Researcher: What is the target, and where does the binder sit?

Modeller: It is a cyanovirin-N domain-containing protein from the fungus Sporothrix, possibly just one domain of it. The site is mostly loops, with some neighbouring strand residues. All structures and outcomes here are computed, and none has been checked by experiment.

Researcher: The target sequence is MPAFKLTTTTAALAGLLFSAPAMATFTNSCRNICIASDSSNILVTECLISGGNNGNPNDQQYQWAELDLNKILGYRSPEFLTYTENGDFSVNNVPCFLCSMSGSTIDCTCSGGKVSADLNTYIDDATGVLCFADDQFGPICGVPSSRTC

The starting design, a 75-residue minibinder, is GSVDIERRDDGKRVRLRFPDGREFRFFVSDDGSDAELENMLSADDLREAARFLASALGFDPDNYSIDLALRRILA

Predicted complex (target, then binder):
């Protein structure tokens, strides 16, 4: 039994106790955030897989990740984007289009007017993959991405 | 039907005139980052307007996006 792995496992359990619960905080560990250039529904960002040994920033490993926001956002006319399982807020840019990110906030033009939502309310970085933070109904996660911002 | 584009100080105003006489108007900023609909639309009305716009701009109406159509209007 490697003492390093057991010590790391014990420290990881303590680290898990300090981790945010299933509440969304993806911008704490993801960077370079955008909506895919050819869609209004695909969130793309570079997310931390590993913090490296001892938390050294030079040892951090990132991967590009994407999440189809149609899985978690719905448009509630006229001014409301909110969590809706398979809410389909932008299918072929309808009802919402021209979406962009400003920090953790998505801004869109929708059929009833302009809307925004803070995605830190909904999305967490689960070891380099973007997931909906409340998994009471099973995980809703994206995938590693070949897209970049 | 027709698509009319009018130059404004900080963008373009687009007017769609459907064959049935309905008219849909919106503004798009010069950098393409912002759009403003002059009327609230249902999702169905927006979808119909988007298909009309795509067809008028020469896109396949079954393989288009509003974002791409707006980039072409601004080009």
């Amino acid at each position: 039994m490697p003492a390093f792995k057991l010590t790391t496992t014990t420290a990881a359990l303590a680290g898990l106790l300090f981790s945010a619960p299933a509440m969304a905080t993806f911008t704490n560990s993801c960077r370079n955030i955008c909506i895919a250039s050819d869609s209004s529904n695909i969130l793309v960002t570079e997310c931390l897989i590993s913090g490296g040994n001892n938390g050294n920033p030079n040892d951090q490993q990132y991967q590009w990740a994407e999440l189809d926001l149609n899985k978690i956002l719905g448009y509630r006319s006229p001014e409301f984007l909110t969590y809706t399982e398979n809410g389909d807020f932008s299918v072929n840019n309808v009802p919402c289009f021209l979406c962009s990110m400003s920090g953790s906030t998505i801004d869109c033009t929708c059929s009833g007017g302009k809307v925004s939502a803070d995605l830190n309310t909904y999305i967490d970085d689960a070891t380099g993959v973007l997931c909906f933070a409340d998994d009471q109904f099973g995980p809703i996660c994206g995938v590693p991405s070949s897209r970049t911002c | 039907g027709s698509v009319d584009i009018e130059r404004r100080d900080d963008g373009k105003r687009v007017r769609l005139r459907f064959p049935d006489g309905r008219e849909f108007r919106f503004f798009v900023s010069d950098d393409g980052s912002d759009a403003e609909l002059e009327n609230m639309l249902s999702a169905d009305d927006l979808r119909e307007a988007a298909r009309f716009l795509a067809s008028a701009l020469g896109f396949d109406p079954d393989n288009y996006s509003i974002d791409l159509a707006l980039r072409r209007i601004l080009a």

The first variant is D34L/L41I. What do those positions do?

Modeller: The binder's Asp34, on strand 4, forms a salt bridge with target Lys114, and its loop residue Leu41 hydrogen-bonds through the backbone to target Ser111. Predicted binding is far weaker with these mutations, and no reliable pose emerges. Leucine cannot pair with lysine's charge, and isoleucine's branching near the backbone may distort the loop; either could be responsible.

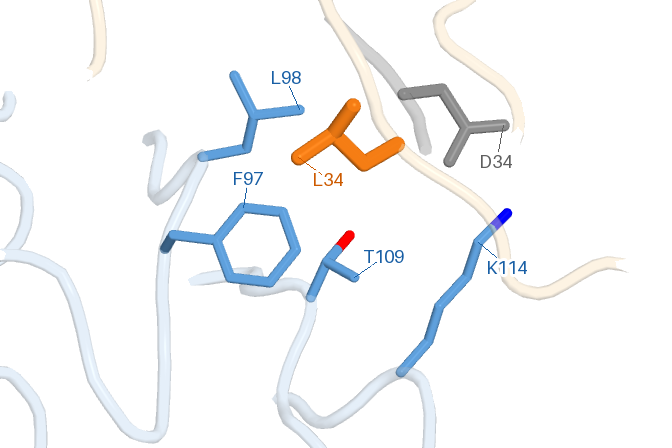
D34L near target Phe97, Leu98, Thr109 and Lys114, with the old side chain gray, the new one orange and target residues blue. These views use one predicted model apiece and draw its polar contacts as dashes; the description keeps to bonds found in a majority of the models.

Researcher: What about D34W/M40L?

Modeller: This replaces Asp34 again, along with binder Met40, a loop residue lying against target Pro78 and Gly112. The modelled interface deteriorates sharply, leaving the binder's placement uncertain. Both variants at position 34 remove the charge facing Lys114, a plausible shared cause, though neither changes it alone.

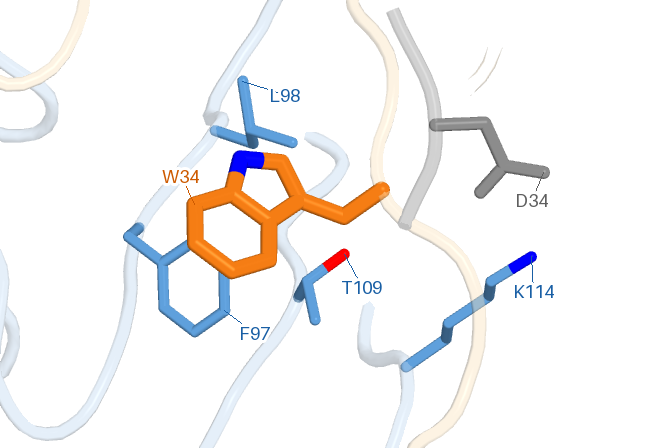
D34W with target Phe97, Leu98, Thr109 and Lys114.

Researcher: And G32A?

Modeller: Gly32, in a binder loop, only grazes target Leu98. By the model, the variant is much less likely to bind, and it has no dependable pose. So faint a contact does not explain that. The loop may need backbone angles that glycine adopts more easily than other residues.

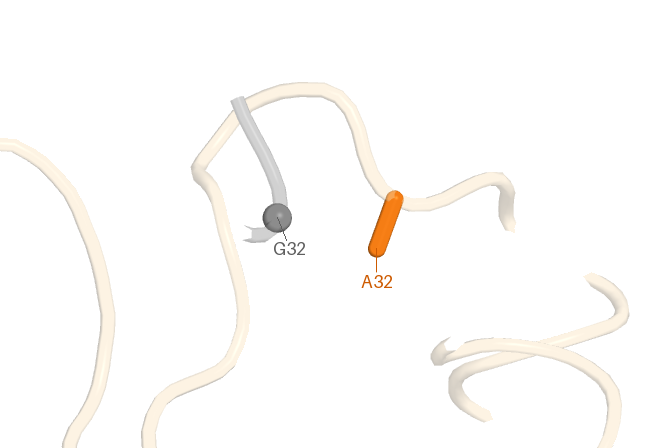
G32A, with no target residue close enough to be drawn.

Researcher: How does D67T fare?

Modeller: Asp67, on binder helix 2, hydrogen-bonds to target Ser40 and the backbone of Leu98, rests against Leu98, and bonds to Asn93 through its own backbone. Predicted binding is weaker, with no settled pose. Threonine's hydroxyl probably cannot reproduce the reach and geometry of the carboxylate.

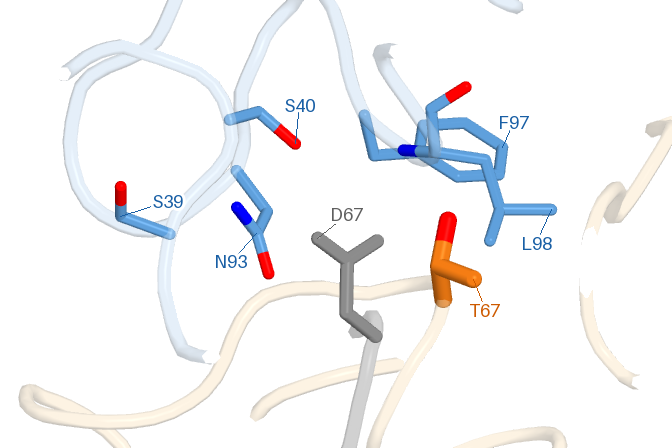
D67T among target Ser40, Asn93, Phe97 and Leu98.

Researcher: What happens with A35N/R47K?

Modeller: Ala35, on binder strand 4, makes a backbone hydrogen bond to target Thr109, while Arg47, on helix 1, leans on target Val94. The modelled interface deteriorates badly, and the arrangement becomes uncertain. Asparagine might crowd the strand, or lysine might cover Val94 less well despite keeping the charge.

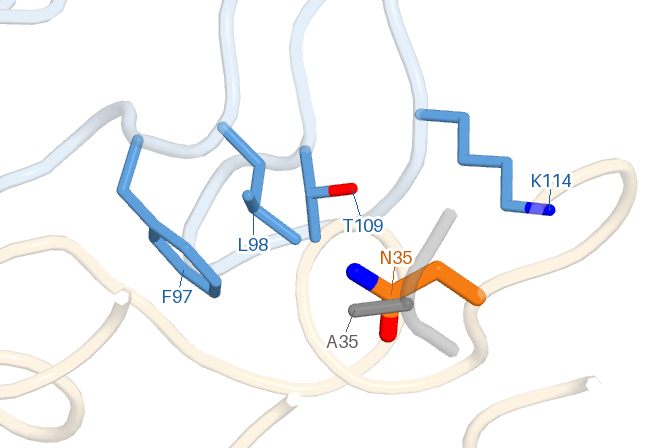
A35N beside target Phe97, Leu98, Thr109 and Lys114.

Researcher: And I66L?

Modeller: Ile66, on binder helix 2, touches target Asn93 and Phe97 and makes a backbone hydrogen bond to Asn93. The modelled interface improves, so this variant becomes the incumbent, the best design so far. Leucine keeps those contacts, and binder Asp67 now also rests against Asn93. Leucine generally suits helices better than isoleucine, which may help this segment settle on the target.

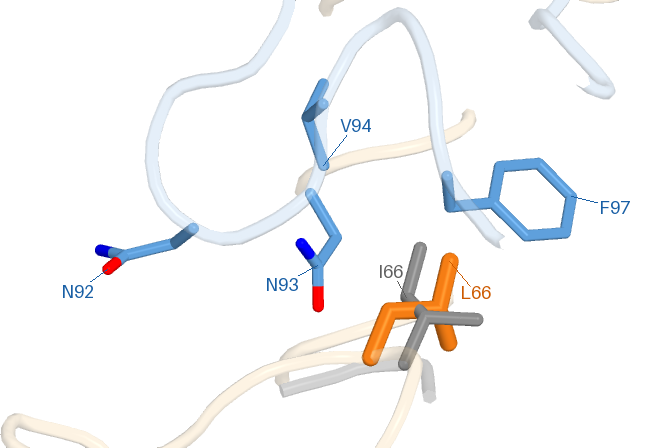
I66L with target Asn92, Asn93, Val94 and Phe97.

Researcher: What does S65T do on that background?

Modeller: Ser65, in the binder loop just before helix 2, hydrogen-bonds to target Asn93. Predicted binding is stronger, and the incumbent now carries S65T/I66L. Thr65 keeps the bond and adds packing against target Asn92 and Asn93, although Leu66 stops packing against Asn93. The likely advantage is a methyl group that adds contact surface without sacrificing the hydroxyl.

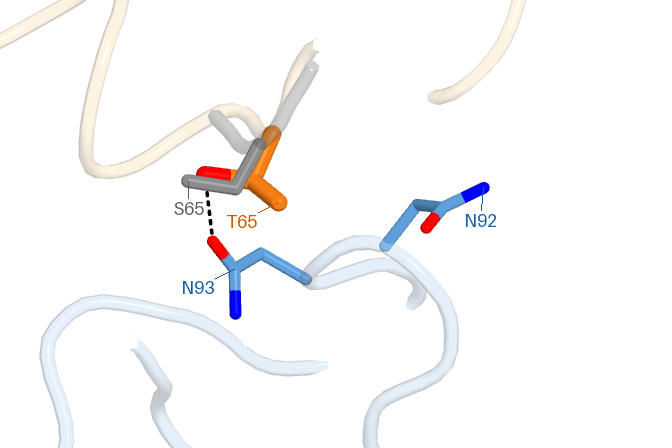
S65T next to target Asn92 and Asn93.

Researcher: How does G32A behave in this incumbent?

Modeller: The binder's Gly32 still just brushes target Leu98. The variant is far less likely to bind, by the model, and again lacks a trustworthy pose. The same result on both backgrounds supports the idea that this loop depends on glycine.

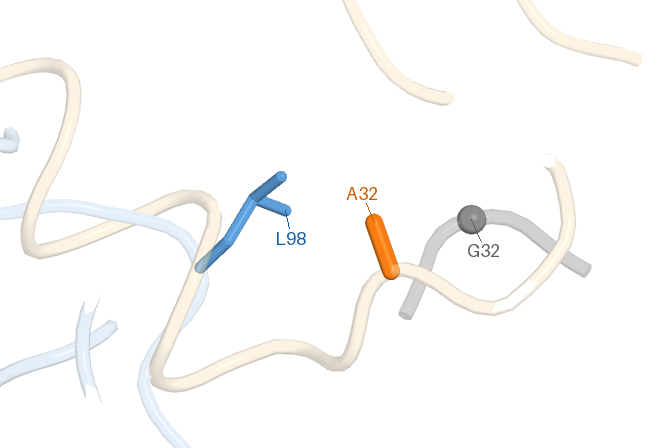
G32A near target Leu98.

Researcher: What about M40L/L66P?

Modeller: In the incumbent, Met40 touches target Gly112, and Leu66 sits against target Phe97 while its backbone bonds to Asn93. Predicted binding is much weaker, and no clear pose remains. Proline lacks the backbone NH and restricts helix geometry, making it a reasonable suspect. However, M40L has now appeared in both this setback and an earlier one, so it cannot be cleared.

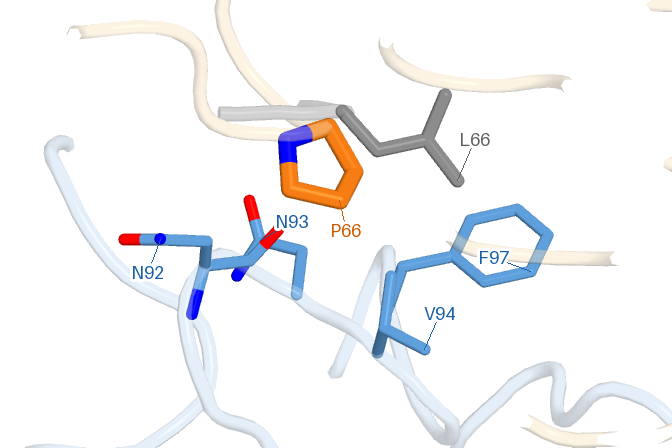
L66P with target Asn92, Asn93, Val94 and Phe97.

Researcher: And R47M/D67Q?

Modeller: These replace the binder's Arg47, against target Val94, and Asp67, which engages target Ser40, Asn93 and Leu98. The modelled interface deteriorates greatly, with no reliable placement. Glutamine is longer than aspartate and neutral, so it may miss the hydrogen bonds, as threonine may have. The simultaneous loss of arginine could matter too.

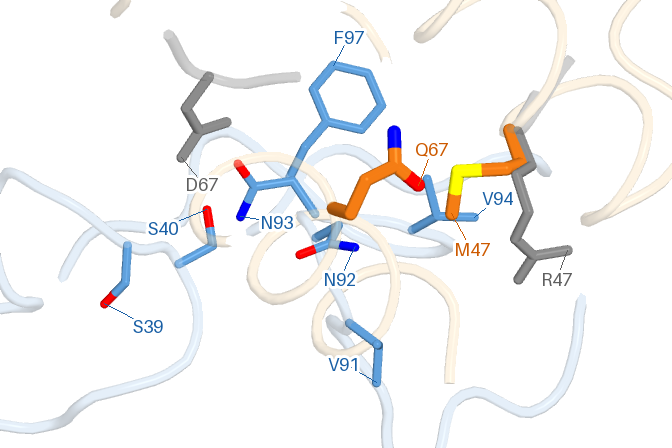
D67Q and R47M with target Ser40, Asn93, Val94 and Phe97.

Researcher: What comes of Y64K?

Modeller: Tyr64, in the binder loop before helix 2, has only marginal contact with target Asn92. The model makes this variant much less likely to bind and cannot place it with confidence. The contacts offer little explanation; perhaps the aromatic ring supports the binder's own loop.

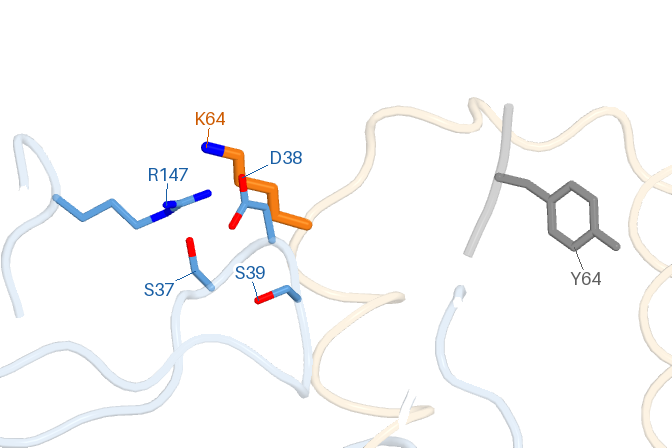
Y64K with target Ser37, Asp38, Ser39 and Arg147.

Researcher: How about A35M/Y64E?

Modeller: The binder's Ala35 bonds through its backbone to target Thr109, and Tyr64 skims target Asn92. Predicted binding is far weaker, and the pose is unresolved. Methionine may be too large at position 35, but replacing Tyr64 alone has already proved costly, so this says little about Ala35.

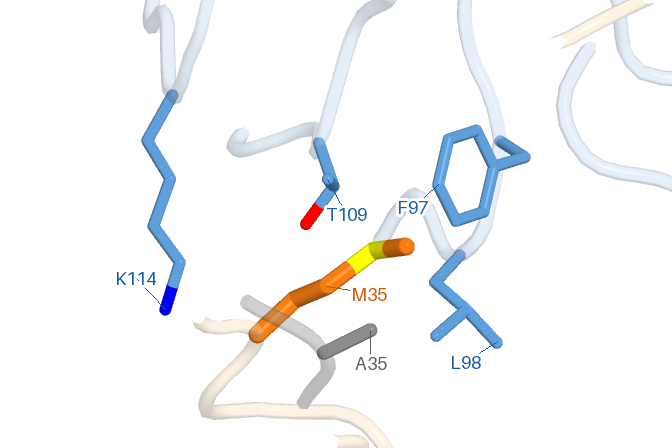
A35M near target Phe97, Leu98, Thr109 and Lys114.

Researcher: And G32R/T65N?

Modeller: Binder Gly32 lies at the fringe of target Leu98, while Thr65 nestles against target Asn92 and Asn93, hydrogen-bonding to the latter. The modelled interface deteriorates severely, without a credible pose. Losing the glycine could be enough, given G32A, so asparagine's own effect is unknown.

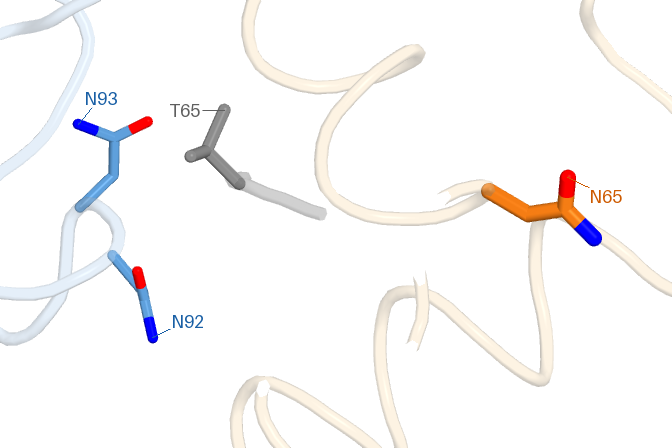
T65N beside target Asn92 and Asn93.

Researcher: What does Y64V give?

Modeller: This again replaces the binder tyrosine that grazes target Asn92. Predicted binding is much weaker. Val64 makes no lasting target contact, Thr65 loses its packing against Asn92, and Leu66 regains its own against Asn93. Neither a charged residue nor a small hydrophobic one stands in for tyrosine, suggesting that its ring helps position the neighbouring residues.

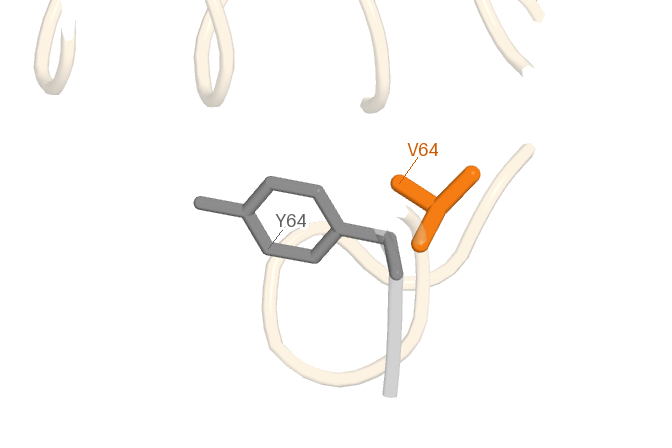
Y64V, with no target residue near enough to be drawn.

Researcher: What about L70N?

Modeller: Leu70, on binder helix 2, lies against target Phe97 and Leu98. By the model, the variant is far less likely to bind, and its position on the target is uncertain. A polar amide probably suits this hydrophobic patch poorly, since burying it sheds water without offering good hydrogen bonds in return.

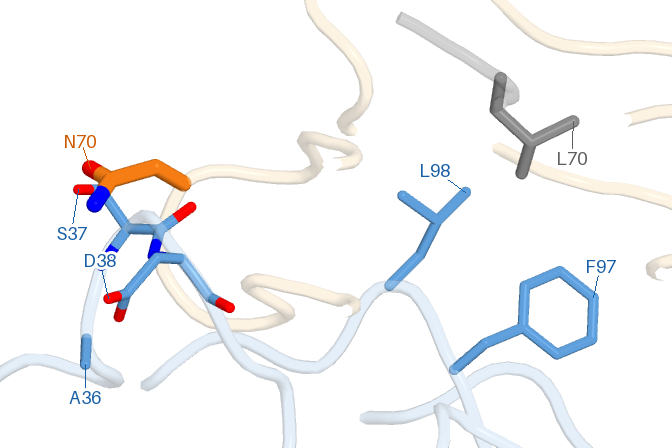
L70N with target Ser37, Asp38, Phe97 and Leu98.

Researcher: And L37F?

Modeller: Leu37, on binder strand 4, touches target Phe97 and Ser111 in the incumbent. The modelled interface deteriorates by a wide margin. Phe37 keeps the contact with Phe97 but loses Ser111; elsewhere, Thr65 stops packing against Asn92 and Leu66 picks up Asn93. The rigid ring probably fits this space less well and shifts the binder.

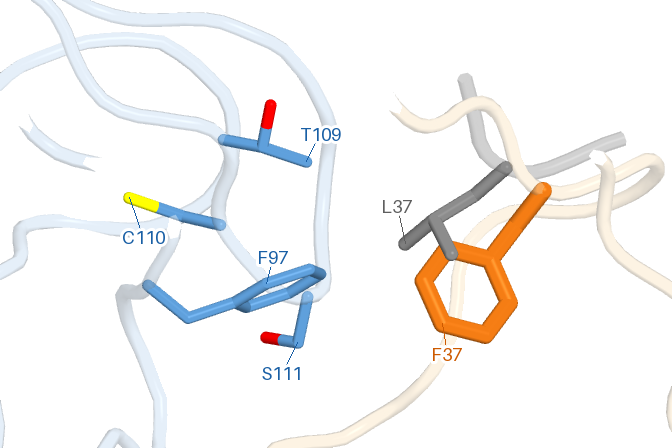
L37F with target Phe97, Thr109, Cys110 and Ser111.

Researcher: How does R47E/L70F turn out?

Modeller: The binder's Arg47 covers target Val94, and its Leu70 meets target Phe97 and Leu98. Predicted binding is far weaker, with no convincing pose. Glutamate shortens the side chain and reverses the charge, while phenylalanine may overfill the patch. Their effects cannot be separated.

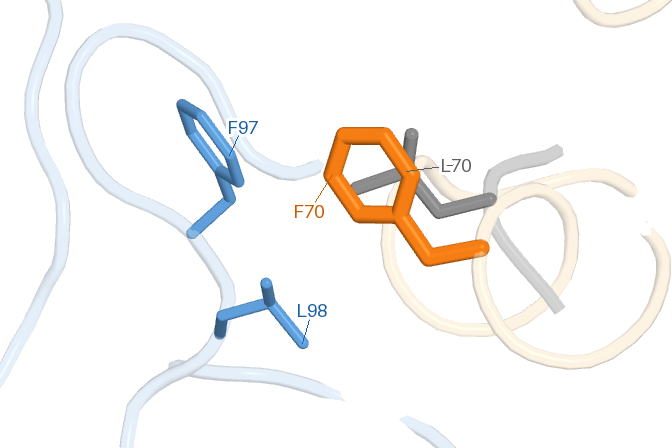
L70F against target Phe97 and Leu98.

Researcher: And R15D/A43V?

Modeller: Arg15, on binder strand 2, has no consistent target contact. Ala43, on helix 1, only brushes target Val94, Pro95 and Ser111. The modelled interface improves, and this variant becomes the incumbent. Asp15 also makes no steady contact, whereas Val43 packs against target Tyr75 and Pro95. Filling space beside those rings is a plausible reason, but an indirect effect of R15D cannot be excluded.

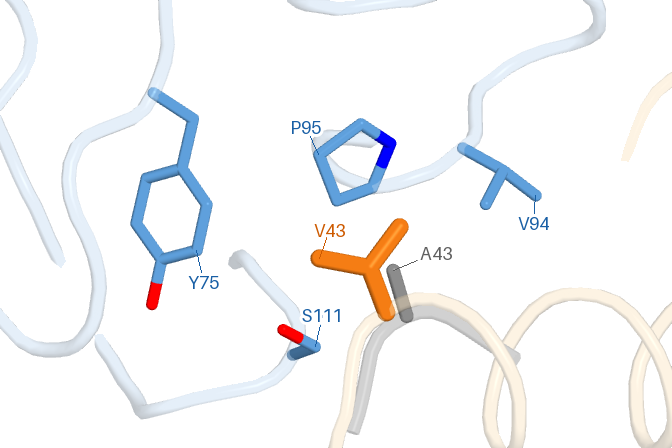
A43V with target Tyr75, Val94, Pro95 and Ser111.

Researcher: Which design is best overall?

Modeller: That one, carrying R15D/A43V/S65T/I66L. Its predicted binding is far stronger than the starting design's, and its modelled interface is a confident one. It also shows a salt bridge from binder Glu36 to target Lys114, and a backbone-to-backbone hydrogen bond from binder Leu66 to target Asn92.

Its sequence is GSVDIERRDDGKRVDLRFPDGREFRFFVSDDGSDAELENMLSVDDLREAARFLASALGFDPDNYTLDLALRRILA

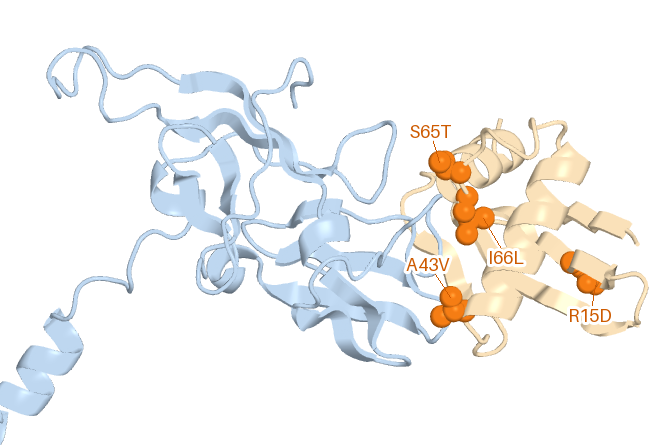
The whole final complex, with the target pale blue, the binder pale orange and side chains that differ from the start as orange spheres.

Researcher: So what does this target want from a binder?

Modeller: The predictions favor medium-sized aliphatic side chains over the target's Val94, Pro95, Phe97, Leu98 and Ser111, supplied by binder Leu37, Leu46, Leu66 and Leu70. Binder Val43 extends that cover to Tyr75, Met40 meets Pro78 and Gly112, and Arg47 lies on Val94.

Around this patch they favor well-placed polar groups: binder Thr65 against the target's Asn92 and Asn93, Asp67 bonding to Ser40 and Leu98, and acidic residues at 34 and 36 facing Lys114. Binder Arg71 bonds to the backbone of target Ser37, and Leu41 pairs its backbone with target Ser111.

They also favor keeping binder Gly32 and Tyr64, although both hardly touch the target. The clearest things to avoid are replacing either of them, or putting phenylalanine at 37, threonine at 67 or asparagine at 70. Changes at 34, 35, 40, 41 and 47, and proline at 66, fare poorly in the model only as parts of pairs, so caution there rests on weaker evidence.